The target was a bacterial VOC family protein.

Target sequence: MTIEMNRSLPRPPGHHTLTPGFSVPQAAKVISFLQKAFGAEVVERYDGPNTAVFHAELRIGDSVVMLGDSMPDHPAMPASLSLYVDRGAAVDETYARALAAGATSVTEPKNQFYGYRSACVTDVGGNRWTICAVVEQLSKEDIAKRMQDMKP

Starting binder, an 88-residue minibinder: SIKEELLKAVEKYIEEVETKDLDTDRIIEILEIIKDFIEALNDPGFSAILTAVIMIIYGLNNPKYRDNPRASKNLLKILKRVRRRLKQ

Co-folded model of the target and the binder:
């Protein structure tokens, strides 16, 4: 058996170059939120006593996020993440599901000058989620012109 | 060789977990052995398992969470996950 140092070896499915991890109070509630709001699928879960979650891995689309309960020597480290959905209407649908699942609105769905439709929520664990989709195919020049037109 | 030794250890520990009522100290001991093996492998295919093992050990070392009725279940999940990854 040979240690491979000179070519890449496969990562676990859905673990990309950057794979987010966050620690939150009451991770079980955040897991439930992610399932309801974003259709997350629990891939791995290792529970502590009662409702404590030592570690969980959830798939959202093609990506995995990792989370668990915060502890004194592993304190809360909530995340700020963008979640890309497949179309503009899905931004509104996902935002509505997130609110119904217990999120707090930060920004209602809106078409941005740079060609995205986006909304923003804070989940029950304090994570911030920007839900977004591309709704206009804009060049850098198009965006730059729009920015100039928005001058006060 | 490290993978072969890890597989032998995993098979032995699966048998132990399935046939005995392990206390928390024994569960931590097994998890630490698995952690040491995975660290020695230095194989990115095991990195998620290593993270899970580290977090489970942290939980069990916290006096608030030490009496965990799910501890044997978690250990068995780890052992089977390692075995599955070794056979890929």
């Amino acid at each position: 058996m040979t240690i491979e140092m000179n070519r890449s070896l496969p990562r676990p499915p859905g673990h990309h170059t950057l794979t987010p991890g966050f620690s939150v109070p009451q991770a079980a509630k955040v897991i439930s939120f992610l399932q309801k709001a974003f259709g997350a699928e629990v891939v791995e879960r290792y529970d502590g006593p009662n409702t404590a979650v030592f570690h969980a891995e959830l798939r959202i689309g093609d990506s995995v996020v990792m989370l668990g309960d915060s502890m004194p020597d592993h304190p809360a480290m909530p995340a700020s993440l963008s979640l890309y959905v497949d179309r503009g209407a899905a931004v509104d649908e996902t935002y509505a599901r997130a609110l119904a699942a217990g999120a707090t609105s930060v920004t209602e769905p809106k078409n941005q000058f740079y060609g995205y439709r986006s909304a923003c929520v804070t989940d029950v664990g304090g994570n911030r989620w920007t839900i977004c989709a591309v709704v206009e195919q804009l060049s850098k020049e198009d965006i730059a012109k729009r920015m100039q037109d928005m001058k006060p | 060789s490290i993978k072969e030794e890890l597989l032998k250890a995993v098979e032995k520990y699966i048998e132990e977990v399935e046939t005995k009522d392990l206390d928390t100290d024994r569960i931590i001991e097994i998890l630490e052995i698995i952690k040491d093996f995975i660290e020695a492998l230095n194989d990115p295919g095991f990195s998620a398992i290593l993270t899970a093992v580290i977090m489970i050990i942290y939980g069990l070392n916290n006096p608030k969470y030490r009496d965990n009725p799910r501890a044997s279940k978690n250990l068995l999940k780890i052992l089977k996950r390692v075995r599955r990854r070794l056979k890929q």

Every structure and every effect on binding described here was computed, not measured.

The first mutant changed binder Asn68 to Tyr and Arg81 to Tyr, and the predicted binding call was a large loss against the starting design, which remained the incumbent. Loop residue Asn68 had hydrogen-bonded to the backbone of target Asp47, while Arg81 in helix 4 had formed salt bridges with target Glu44 and Glu57 and a hydrogen bond to target Tyr46. Neither tyrosine preserved these links, which probably explained the loss.

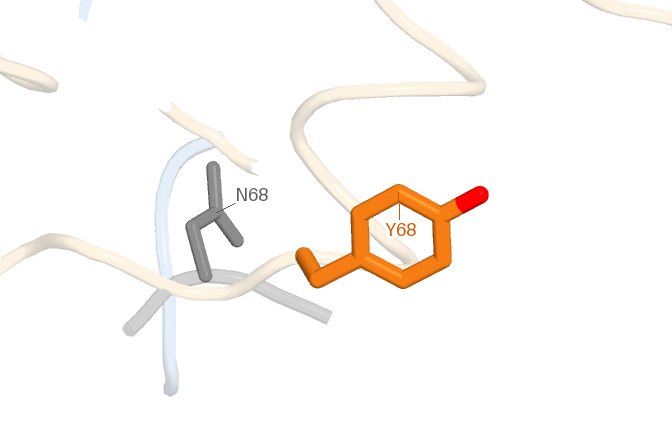
Asn68 to Tyr, with the old binder laid onto the new pose, the old side chain gray, the new one orange, and no target residue (blue in close-ups) near enough to draw. Only one of the repeated predictions is pictured each time, with dashes for its possible hydrogen bonds; only those that persist from model to model count as bonds in the text.

Ser1 to Gln, Ala48 to Glu, Met55 to Arg and Asn68 to Leu vs. the incumbent: predicted much weaker. In helix 3, Glu48 gained a hydrogen bond to target His15, and Arg55 bonded to the backbone of target Phe54 and Asp69. However, Gln1 and Leu68 had no lasting contact, and binder Leu60 left target Phe54. The new bonds apparently could not offset the losses.

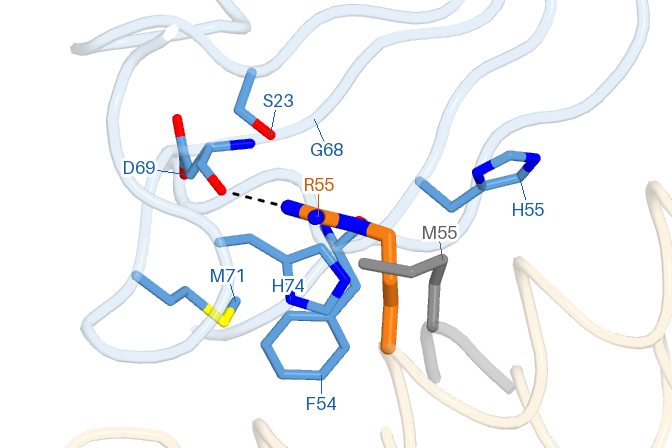
Met55 to Arg, with target Phe54, His55, Asp69 and His74.

Judged against the incumbent, the mutant with Ala48 to Asp and Arg70 to His had a firmer predicted hold and became the new incumbent. Asp48 kept alanine's contact with target His15 and added target Pro12, despite lying near the like-charged target Glu57. His70 in helix 4 stayed against target Asp47 but lacked arginine's bond to the backbone of target Gly48. These small shifts did not clearly explain the gain.

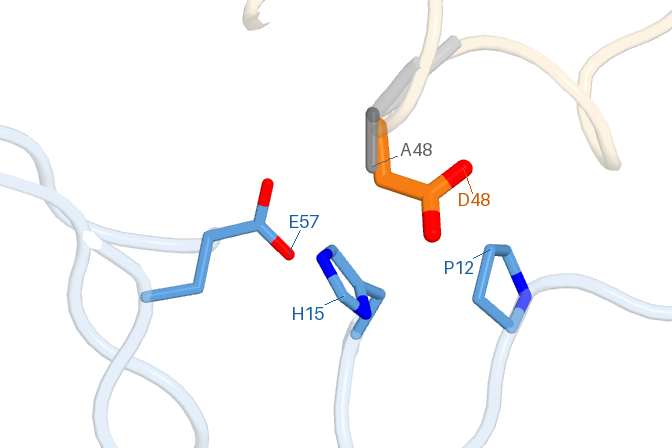
Ala48 to Asp, with target Pro12, His15 and Glu57.

Carrying Asn74 to Leu and Ile78 to Val, the modelled complex appeared far less stable than the incumbent. Both helix 4 positions still lay against target Tyr46, and Leu74 also reached target Phe54. Leucine, however, could not replace asparagine's hydrogen bond to the backbone of target Asp47. That bond, or the bulk removed at position 78, may have mattered.

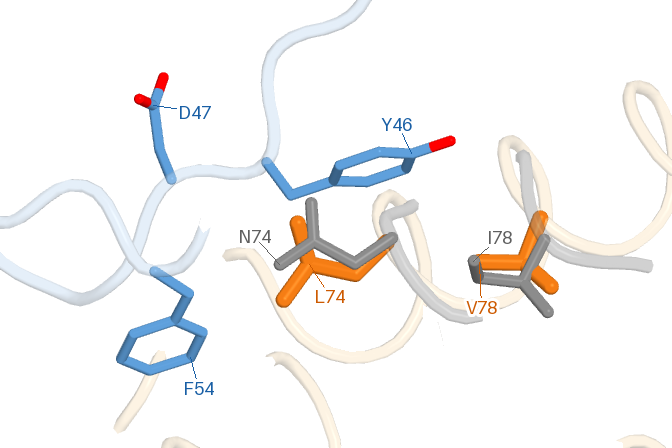
Asn74 to Leu and Ile78 to Val, with target Tyr46, Asp47 and Phe54.

The binder with Asp48 to Ser, Ala52 to Asp, Tyr58 to Trp and Ile78 to Leu was predicted to be a much weaker hit than the incumbent. It had no reliable placement on the target, so new contacts could not be read. Binder Ala52 in helix 3 had nestled against target Tyr46 and His55, and forcing a charge into that spot was one plausible cause.

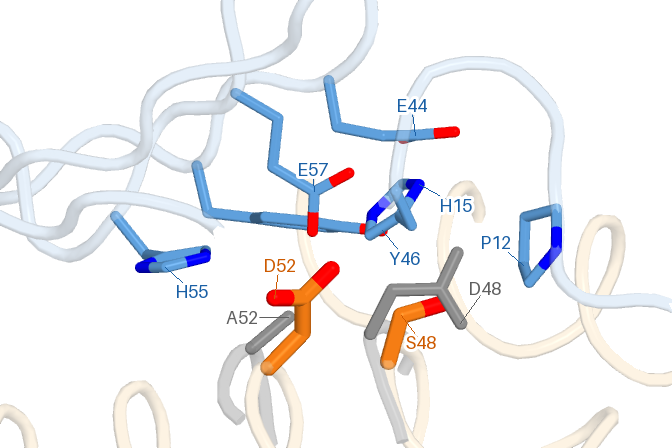
Ala52 to Asp and Asp48 to Ser, with target Pro12, His15, Tyr46 and His55.

For Asp43 to Val and Gly59 to Ile, the computed binding call was a large loss. Loop position 43 only grazed the target either way. In helix 3, Ile59 pressed on target Phe54 and Met71, which glycine had merely brushed, while binder Met55 lost target His55 and binder Leu60 lost target Phe54. The added bulk may have displaced its neighbours.

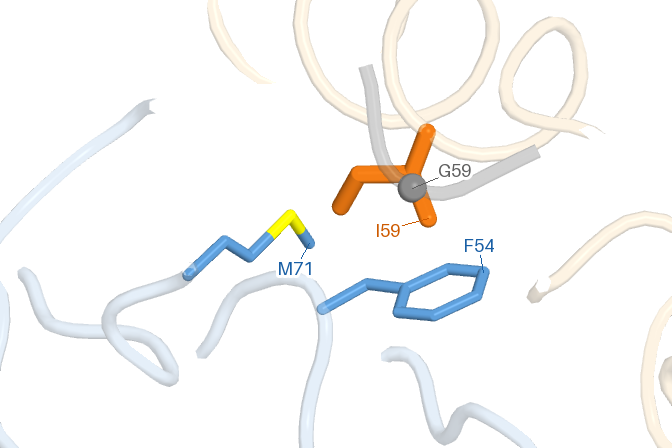
Gly59 to Ile, with target Phe54 and Met71.

Asp48 to Tyr, His70 to Tyr, Ile78 to Val and Lys80 to Arg vs. the incumbent: much weaker in the prediction. Tyr48 still met target Pro12 and His15, Tyr70 target Asp47, and Val78 target Tyr46, while position 80 stayed out of the interface. The contacts did not account for the drop.

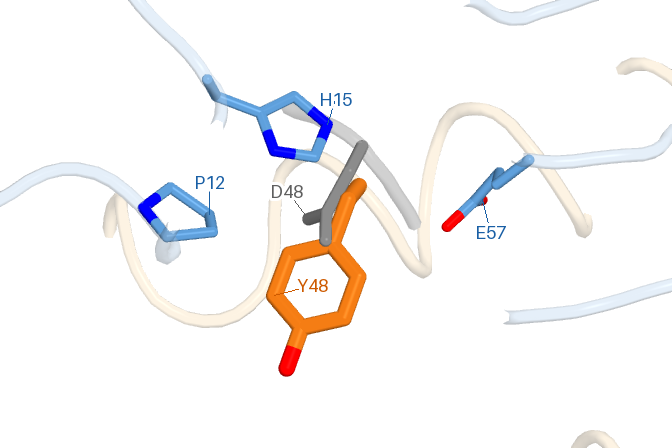
Asp48 to Tyr, with target Pro12, His15 and Glu57.

With Ile78 to Tyr and Arg81 to Lys, the binder's expected hold was far looser than the incumbent's, and its pose was uncertain. Both original residues had engaged target Tyr46. A tyrosine may have crowded that ring, and lysine, though still positive, may have been unable to span target Glu44 and Glu57 as arginine's broad guanidinium group had.

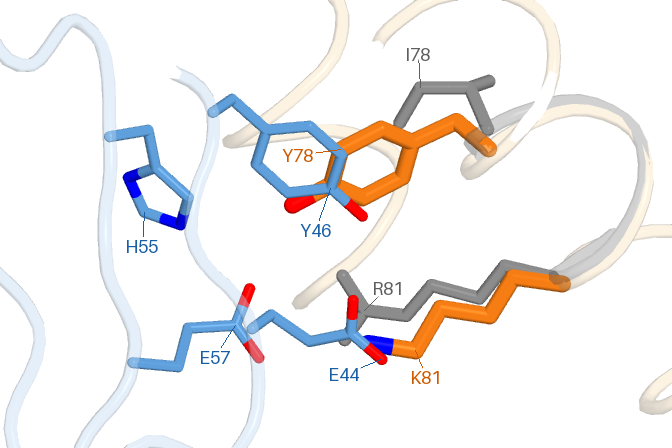
Arg81 to Lys and Ile78 to Tyr, laid onto the earlier design's pose, with target Glu44, Tyr46, His55 and Glu57.

Carrying Met55 to Ile, Leu60 to Tyr, Asn74 to Arg and Arg84 to Lys, the modelled complex appeared far less stable than the incumbent and had no dependable pose. Met55 had rested on target His55 and His74, Leu60 on target Phe54, and Asn74 on target Tyr46, whereas Arg84 had been peripheral. Reshaping these ring contacts together may have spoiled the fit.

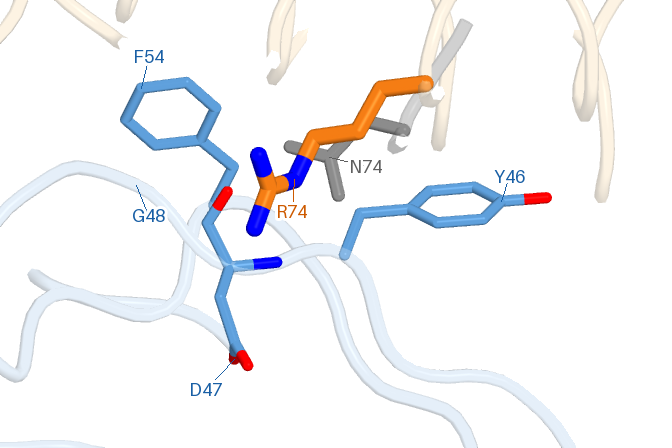
Asn74 to Arg, with target Tyr46, Asp47, Gly48 and Phe54.

The binder with Met55 to Tyr, Tyr65 to Pro, Asn68 to Asp and His70 to Tyr was a much weaker predicted hit than the incumbent. The new tyrosines kept or extended the old contacts. Pro65, however, gave up the loop's packing against target Pro49, Ala52, Phe54 and Met71, and Asp68, lacking a side-chain hydrogen-bond donor, lost the bond to target Asp47's backbone. The loop was the likelier source of trouble.

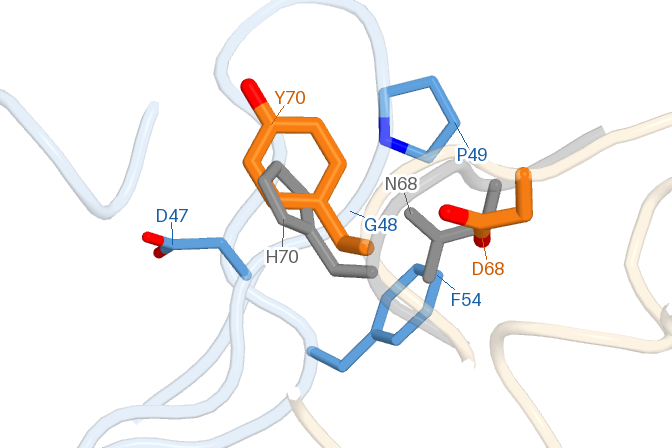
Asn68 to Asp and His70 to Tyr, with target Asp47, Gly48, Pro49 and Phe54.

For Ile38 to Leu, Phe46 to Leu, Tyr58 to Glu and Asn62 to Ile, the predicted binding call was a gain, and this mutant became the incumbent. Tyr58 and Asn62 had only skimmed the target's loop around Met71. Glu58 in helix 3 now hydrogen-bonded to target His74 and the backbone of target Asp73, despite the latter's like charge, and loop residue Ile62 gave target Met71 and Pro72 a nonpolar partner. Leu38 stayed out of contact, but Leu46 newly met target Leu9, whose backbone also bonded to binder Asp43. The interface had widened at both loops, though no single replacement could be credited.

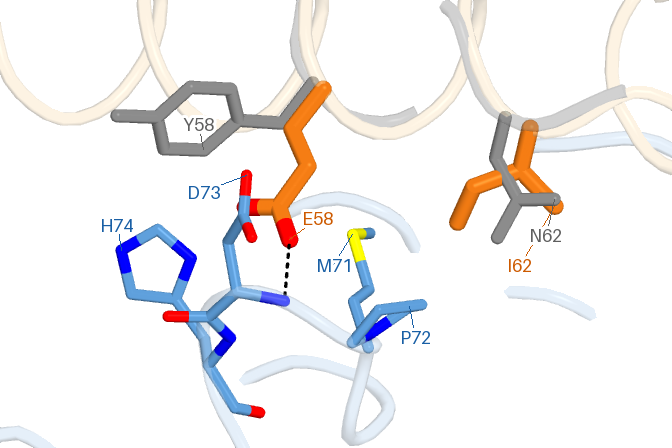
Tyr58 to Glu and Asn62 to Ile, with target Met71, Pro72, Asp73 and His74.

Gly45 to Asp, Glu58 to Leu, Tyr65 to Val and Ile78 to Leu vs. the incumbent: computed to be much weaker. Leu58 still touched target Met71 and His74 but lost glutamate's hydrogen bonds, and the smaller Val65 no longer reached target Ala52. Asp45 remained marginal and Leu78 kept target Tyr46, while binder Asp43 let go of target Ser8 and Leu9. Weakened contact with both target loops probably contributed.

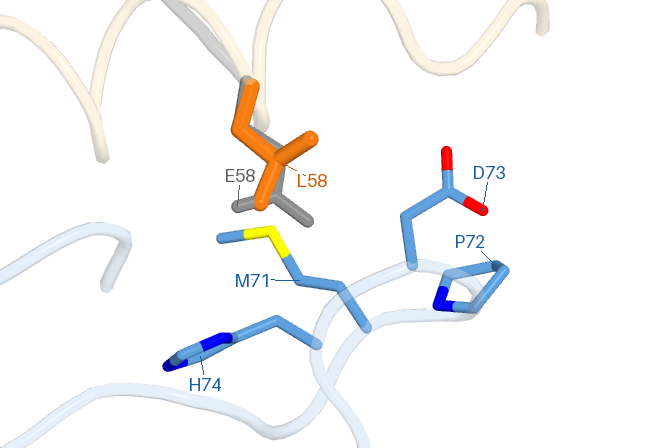
Glu58 to Leu, with target Met71, Pro72, Asp73 and His74.

Judged against the incumbent, the mutant with Glu4 to Asn, Leu7 to Arg, Gly59 to Ser and Ile78 to Glu had a far looser predicted hold and no trustworthy pose. In helix 1, Glu4 had touched target Met5 and Leu7 had brushed target Ile3. Possible causes included a charge replacing isoleucine against target Tyr46 and a side chain intruding at position 59.

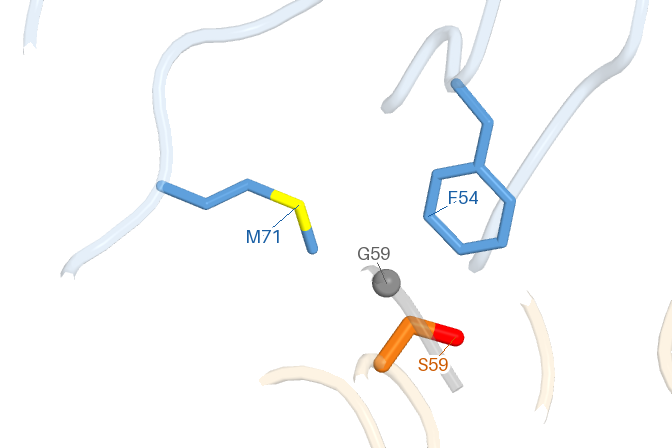
Gly59 to Ser, with target Phe54 and Met71.

Carrying Asp43 to Lys, Asp48 to Tyr, Met55 to Tyr and Gly59 to Lys, the modelled complex appeared less stable than the incumbent. Tyr48 gained a hydrogen bond to target Thr19, and Lys59 bonded to the backbone of target Phe54 and Asp69. Yet Lys43 abandoned target Ser8 and Leu9, and Tyr55 lost target Met71 and His74. The new bonds may have compensated only in part.

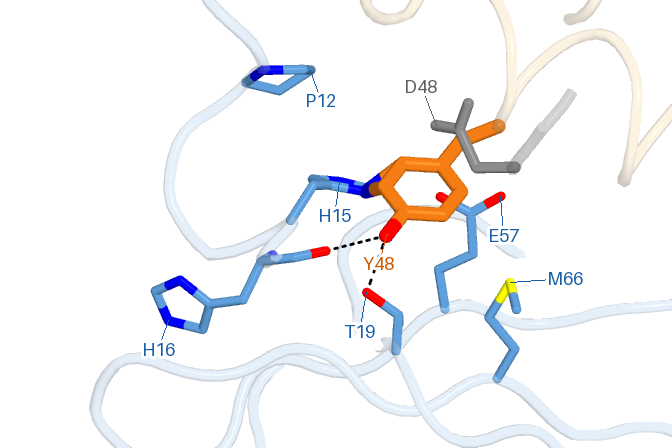
Asp48 to Tyr, with target Pro12, His15, Thr19 and Met66.

The binder with Asp48 to Tyr and Asn74 to Leu was expected to be a much weaker hit than the incumbent. Tyr48 added contact with target His15, and Leu74 with target Phe54, but both binder positions 74 and 68 lost their bonds to target Asp47's backbone. Extra packing again seemed a poor substitute for that anchor, although Tyr48 could have shared the blame.

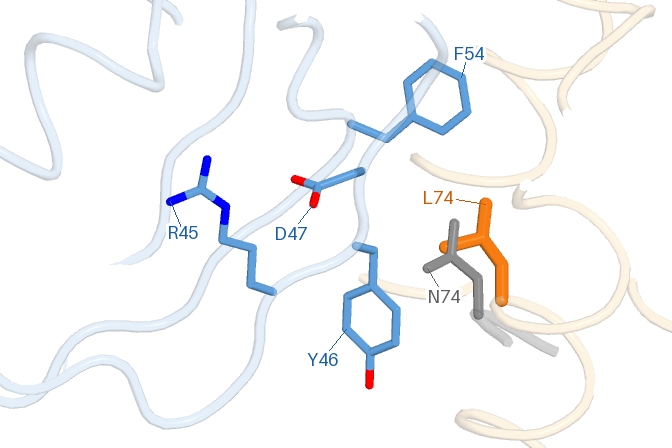
Asn74 to Leu, with target Arg45, Tyr46, Asp47 and Phe54.

For Asn68 to Thr and Ile78 to Trp, the computed binding call was a loss. Trp78 remained against target Tyr46, but the shorter Thr68 lost asparagine's backbone bond and its contacts with target Gly48 and Pro49. Binder Asp67 and His70 took up some of that packing, perhaps limiting the damage.

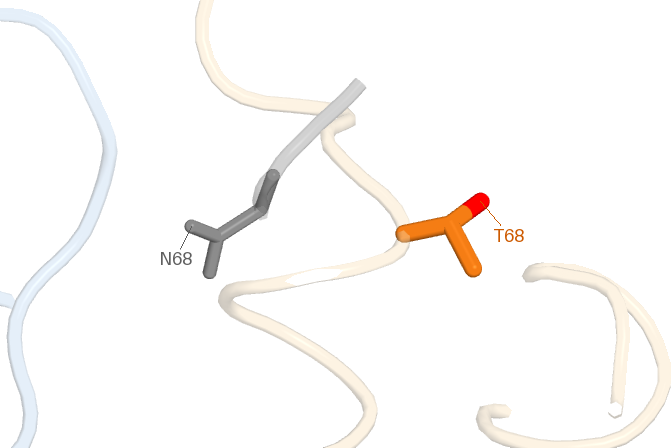
Asn68 to Thr, with the old binder laid onto the new pose and no target residue near enough to draw.

The best design overall combined Ala48 to Asp and Arg70 to His with Ile38 to Leu, Phe46 to Leu, Tyr58 to Glu and Asn62 to Ile. It was predicted to bind far better than the start, with a confidently modelled interface.

Final sequence: SIKEELLKAVEKYIEEVETKDLDTDRIIEILEIIKDFLEALNDPGLSDILTAVIMIIEGLNIPKYRDNPHASKNLLKILKRVRRRLKQ

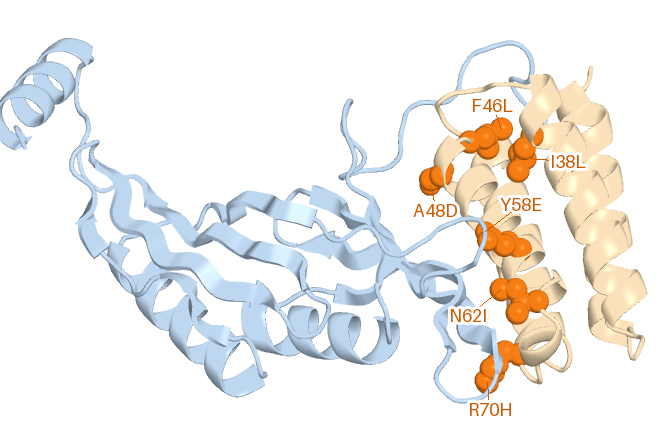
The final complex, with the target pale blue, the binder pale orange, and side chains differing from the start as orange spheres.

No replacement was tested alone, so the preferences were inferred from combinations. The predictions favored binder Asn68 and Asn74 for bonding to target Asp47's backbone, and Arg81 for bridging target Glu44 and Glu57. Around target Tyr46, Phe54 and His55, they favored the binder's original, mostly nonpolar set: small Ala52, flexible Met55, aliphatic Ile56, Leu60 and Ile78, and aromatic Tyr65. At the edges, they favored hydrogen-bonding Glu58 and nonpolar Ile62 against the target's Met71 to His74 loop, and Asp43, Leu46 and Asp48 along target Ser8 to Pro12. They argued against trading backbone hydrogen bonds for hydrophobic contact, adding a side chain at binder position 59, putting tyrosine at 48, or placing charge at 52 or 78.